Scientist: The target is a HicA family toxin from a type II toxin-antitoxin system of a Chloroflexota bacterium, with this sequence: MPRRPRVTGRKVAKVLEKAGFILSRTRGSHHIYRHPESGRRVTVPVHRGRIIPPGTLANILRQAGLNWEDFEGLL

The starting binder is a nanobody: EVQLQASGGGFVQPGGSLRLSCAASGYIGGILAMGWFRQAPGKEREFVSAIGVRLFPGTYYADSVKGRFTISRDNSKNTVYLQMNSLRAEDTATYYCAPARIYNNLADESNYDYWGQGTQVTVSS

Structure prediction before any mutation:
């Protein structure tokens, strides 16, 4: 089982931006990213200083179409 | 570390066709796109074509090659192909492939971080 990195929502947002996602809207602490070409949408919970729960991070990567190796390579 | 191998160049008459390959090996984590650039002697390297890899769907072409070149990929082989049809003398160049870890402005060579050896394409009667 690969080790899952402990990252904040801000770090995840930076990875999404490298992958071409653009912040589309903010609804409270939920930042919604959209990829203009693929149409994928990803919701990232952004709470100051909080590490995203592992299950939530896994869902974010699935929505973004990123595997763990690519996510780690973009950190 | 990633290693890229460009191949498939050769000599061809005007109007002819060639198919270039760019195979990636080693560590490919974080590579989001693969691009083709070309450089003729005494000229600046210029963008030819790029394609997103894995689940990134876009294809991109320089205006000078649109309609003549087709980029494609085989994700199972980590290989990108450039089918070059209707070749002209001005297509003569060394063709390079390179990876990008940013899926943005894929015609900008500053977004690519390894250039490997190229493959020579010569179009002459």

Where do they meet?

Colleague: The site joins the target's helical residues around K18, A19 and D70 with strand residue H35 and loop residues including E37, S38, G65 and L66. All three binder CDRs reach it, as does framework residue Y60. Numbering is sequential along each chain and follows no antibody scheme. All structures and outcomes here are computed predictions, not measurements.

Scientist: The first round is L55->T in the binder's CDR2, where leucine rests against target G65. What happens?

Colleague: Predicted affinity rises, and T55 enters the baseline, the design each round builds on. Threonine hydrogen-bonds to the G65 backbone, so a small polar group probably suits this loop better than a hydrocarbon does.

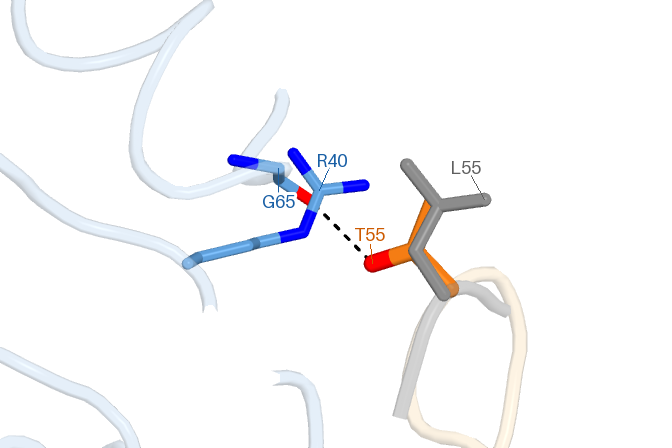
L55->T near target R40 and G65, with the old side chain gray, the new one orange and target residues blue. Here and below, any dashes link polar atoms that lie close in one sampled model; the description keeps to bonds found in a majority of the models.

Scientist: In CDR1, the backbone of G30 hydrogen-bonds to target D70. What does G30->Y do?

Colleague: It underperforms badly in silico, so glycine stays. No reliable binding pose emerges. A backbone this close to the target helix may leave no room for a ring.

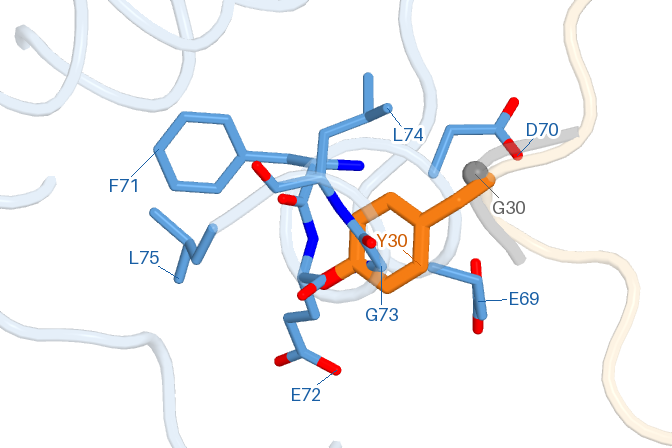
G30->Y overlaid on the earlier design's pose, beside target residues E69 through L75.

Scientist: Next is I102->E + N104->R in CDR3. The isoleucine lies against target K18, while the asparagine has no consistent contact.

Colleague: The pair is predicted to be beneficial, and both join the baseline. E102 still lies against K18, and R104 grazes target E17 and K18. Binder L32 trades target L74 for L66 and D70, and binder Y103 adds packing against target E37. The new charges may complement K18 and E17, but no salt bridge appears, and neither change can be credited alone.

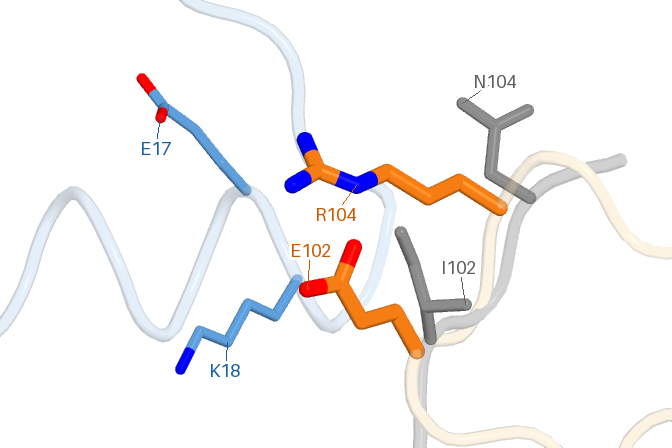
I102->E + N104->R beside target E17 and K18.

Scientist: What about G30->A, which adds just a methyl group where the binder backbone bonds to target D70?

Colleague: Predicted affinity falls sharply, and the change is dropped. Alanine only brushes target E69, D70 and G73, without the hydrogen bond. Binder Y27 also loses its bond to the E69 backbone, and binder L32 loses target L66. Even a methyl seems to displace the loop, through crowding or a different backbone preference.

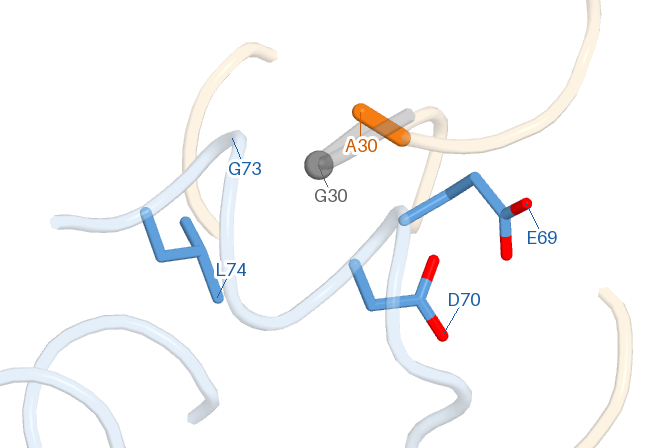
G30->A with target E69, D70, G73 and L74.

Scientist: L32 in CDR1 nestles against target A19, L66 and D70. How does L32->F fare?

Colleague: It is predicted to be strongly deleterious, with no trustworthy pose, so leucine remains. Phenylalanine is also hydrophobic, but its broad, rigid ring may not fit the same space.

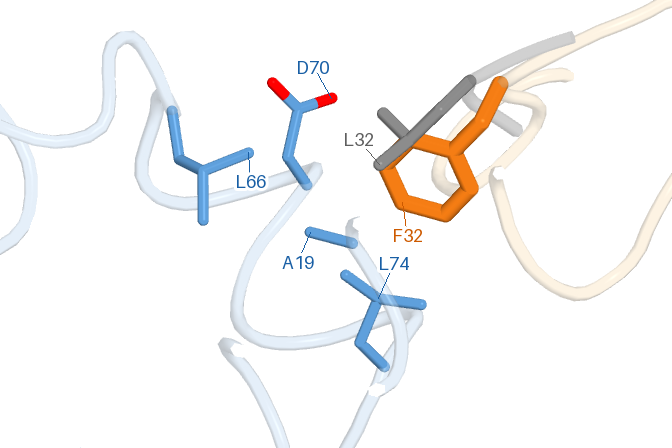
L32->F among target A19, L66, D70 and L74.

Scientist: R54 in CDR2 forms a salt bridge with target D70. What comes of R54->K?

Colleague: Lysine outperforms arginine in silico and is carried forward. It keeps the salt bridge and also packs against D70, while binder F56 gains contact with target H35. The slimmer charged group may let CDR2 settle more closely.

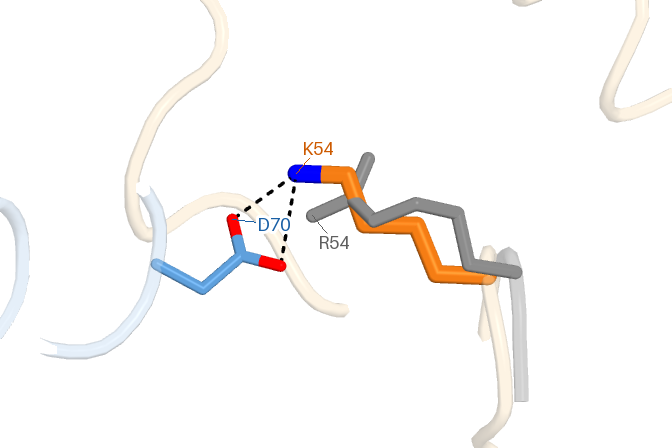
R54->K beside target D70.

Scientist: So binder F56 now touches target A19, H35 and L66. And with F56->W?

Colleague: Predicted affinity is about level, and the baseline keeps phenylalanine. Tryptophan hydrogen-bonds to H35 and the A19 backbone, and lies against target H35, G65 and L66. However, binder T55 and G58 lose their hydrogen bonds to target G65 and E37, respectively, and binder L32 leaves target D70. The gains and losses plausibly cancel.

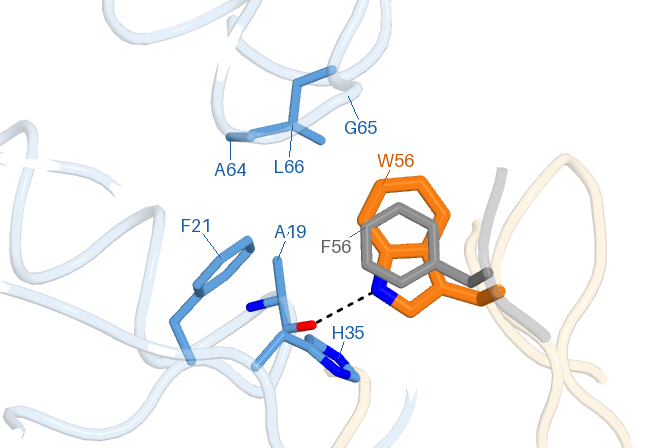
F56->W with target A19, F21, H35, A64, G65 and L66.

Scientist: Then comes G29->W + G30->R. Binder G29 skims target E69, D70 and G73, and G30 has its backbone bond to D70.

Colleague: Together they underperform by a wide margin in silico, and neither is kept. The binder cannot be placed with confidence. Two bulky residues could crowd the helix, though this round cannot separate their effects.

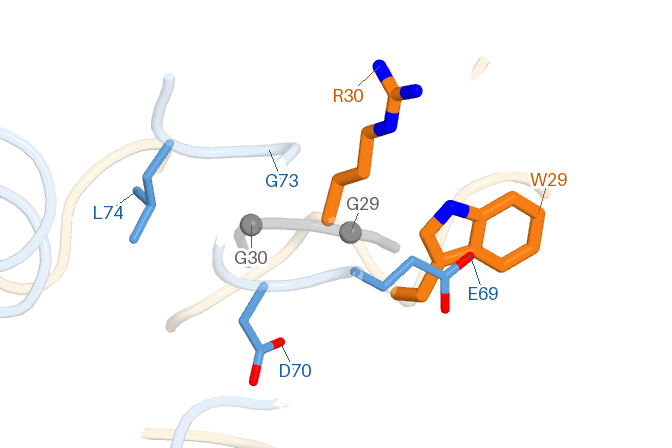
G29->W + G30->R near target E69, D70, G73 and L74.

Scientist: And G30->F, replacing that same D70-bonded glycine?

Colleague: Predicted affinity falls steeply, with no dependable pose, and the baseline stands. The resemblance to tyrosine suggests that its hydroxyl was not the problem.

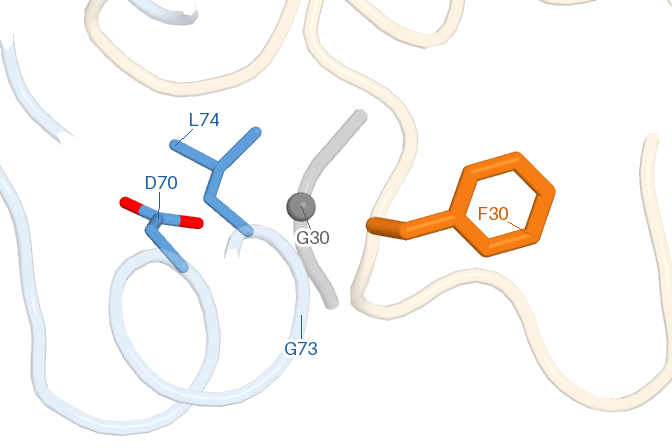
G30->F beside target D70, G73 and L74.

Scientist: G30->R alone puts a positive charge where the glycine bonds to acidic target D70. What is the result?

Colleague: It is predicted to be highly deleterious even without W29, and is discarded. The pose is again uncertain. Any attraction to D70 apparently cannot replace glycine's small size or backbone freedom.

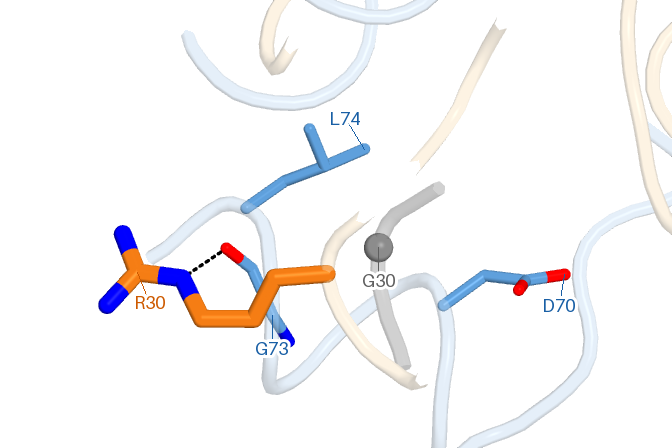
G30->R beside target D70, G73 and L74.

Scientist: Consider G29->K + Y103->F. G29 lightly touches target E69, D70 and G73. Y103, in CDR3, bonds backbone to backbone with target K18 and G20, rests against A19, H35 and E37, and hydrogen-bonds to E37.

Colleague: The combination is predicted to be neutral and is not adopted. K29 lies against E69 and forms a salt bridge with target E72, while binder Y27 gains hydrogen bonds to target N67 and D70. F103 keeps the K18, A19 and H35 contacts but loses G20 and E37, and binder G58 loses its E37 bond too. Gains in CDR1 may offset removal of the tyrosine hydroxyl, so neither change is necessarily neutral alone.

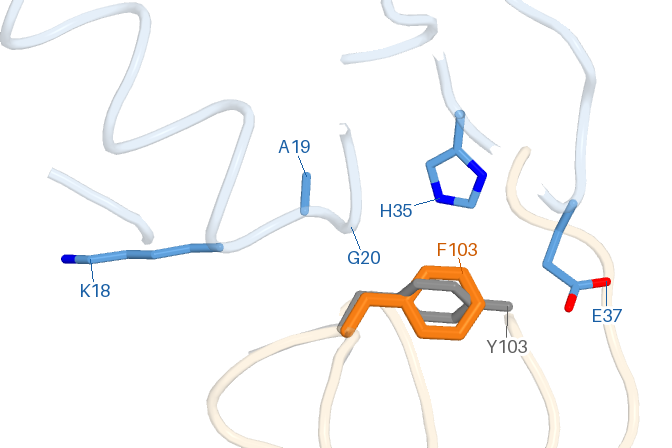
Y103->F with target K18, A19, G20, H35 and E37.

Scientist: In the baseline, G58 of CDR2 bonds through its backbone to target E37. What follows from G58->Q?

Colleague: A large fall in predicted affinity, so glycine is retained. No convincing pose is available to explain it, but a side chain might crowd the target loop or distort CDR2.

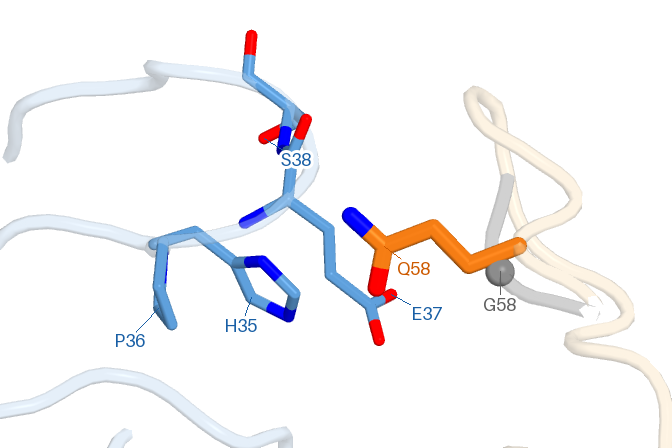
G58->Q overlaid on the earlier design's pose, near target H35, P36, E37 and S38.

Scientist: What if L32->A shortens the leucine that meets target A19, L66 and D70?

Colleague: That design underperforms severely in silico and is set aside. Its placement is unresolved. Alanine probably leaves a gap where leucine covers nonpolar surface.

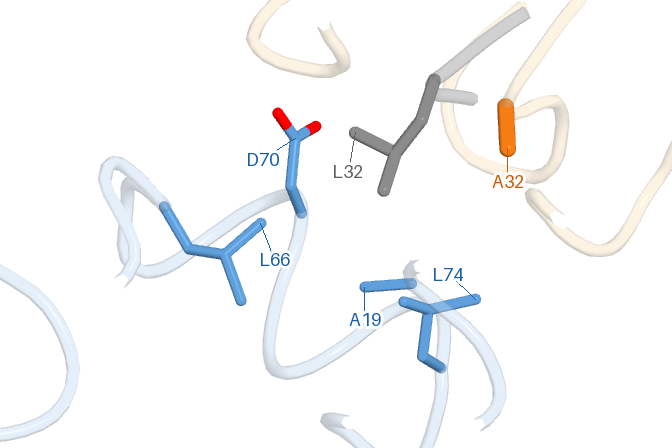
L32->A among target A19, L66, D70 and L74.

Scientist: And L32->H, against those same target residues?

Colleague: Histidine is also predicted to be very deleterious, with no reliable pose, and L32 stays. Burying a polar ring may be costly. Taken with phenylalanine and alanine, this suggests that both leucine's shape and its hydrophobicity matter.

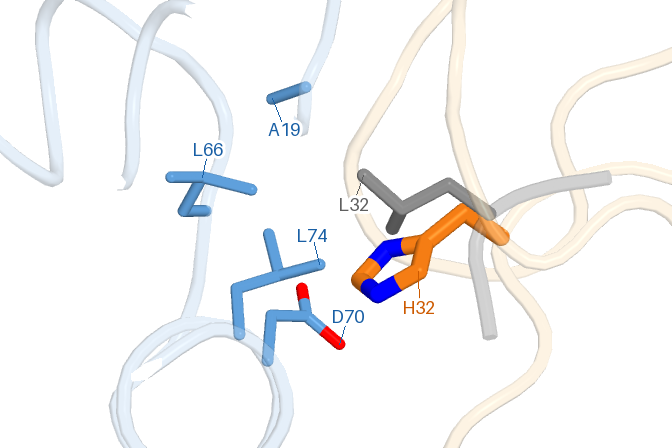
L32->H among target A19, L66, D70 and L74.

Scientist: Binder R104 leans on target E17 in the current baseline. How does R104->F compare?

Colleague: Predicted affinity falls a long way, so arginine is kept. Phenylalanine makes only glancing contact with target E17 and K18. The backbone bonds from binder G58 to target E37 and from binder Y103 to target G20 disappear. A flexible, positive side chain may suit acidic E17 and help position the neighboring backbone.

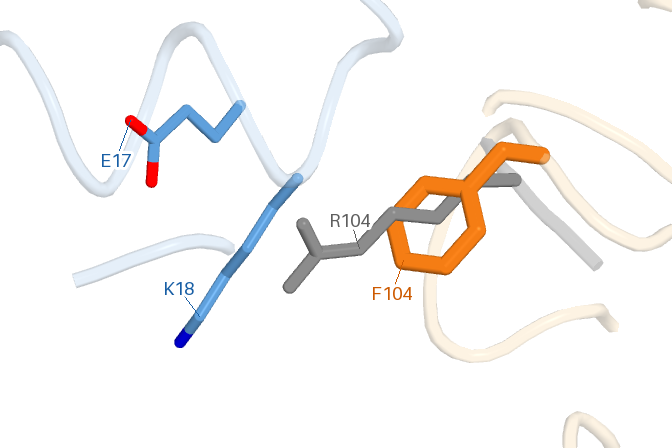
R104->F beside target E17 and K18.

Scientist: What about T55->L + Y103->A? T55 bonds to the backbone of target G65, and Y103 engages target K18, A19, G20, H35 and E37.

Colleague: The pair greatly underperforms the baseline in silico and is rejected. L55 touches target G65 and L66 without the hydrogen bond. A103 retains only the K18 backbone bond and A19 contact. Binder F56 loses A19, and binder L32 shifts from target L66 and D70 to L74. Removing the ring probably hurts, but an earlier favorable change is also reversed, so the blame cannot be divided.

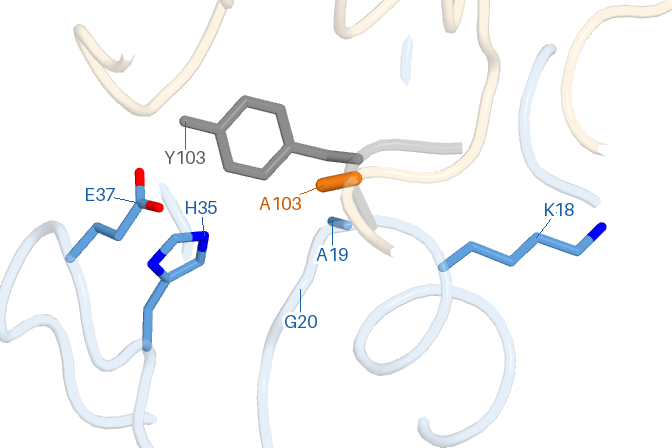
Y103->A with target K18, A19, G20, H35 and E37.

Scientist: Which design comes out best overall?

Colleague: The one carrying R54->K + L55->T + I102->E + N104->R. It far outperforms the start in silico, and its interface is predicted with confidence. Its sequence is: EVQLQASGGGFVQPGGSLRLSCAASGYIGGILAMGWFRQAPGKEREFVSAIGVKTFPGTYYADSVKGRFTISRDNSKNTVYLQMNSLRAEDTATYYCAPAREYRNLADESNYDYWGQGTQVTVSS

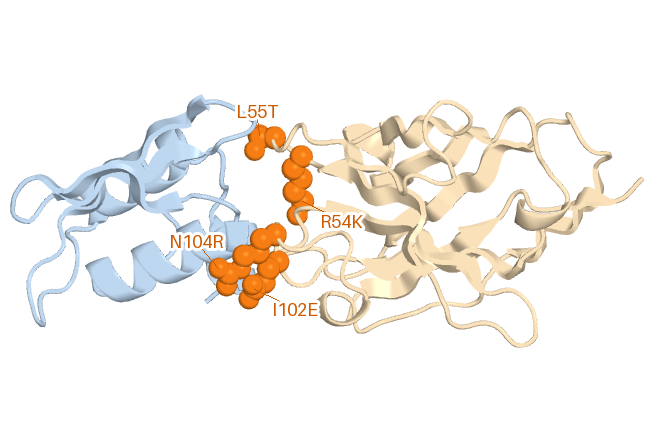
The whole final complex, with the target pale blue, the binder pale orange and side chains that differ from the start as orange spheres.

Scientist: What does this target want from a binder?

Colleague: The predictions favor a fitted hydrophobic center, with binder L32, F56 and Y103 covering target A19, H35 and L66. Around it, they favor lysine at binder position 54 for target D70, threonine at 55 for the target's G65 backbone, and the binder pair E102 and R104 beside target K18 and E17. Binder Y60 and Y103 hydrogen-bond to target E37, though Y60 is never varied.

They also favor glycine at binder positions 30 and 58, where the backbone itself bonds to target D70 and E37. They argue against adding side chains there, shrinking L32 or giving it a ring, and replacing R104 with phenylalanine. Extra contacts, as with tryptophan at 56, may bring no predicted gain when existing bonds are lost in exchange.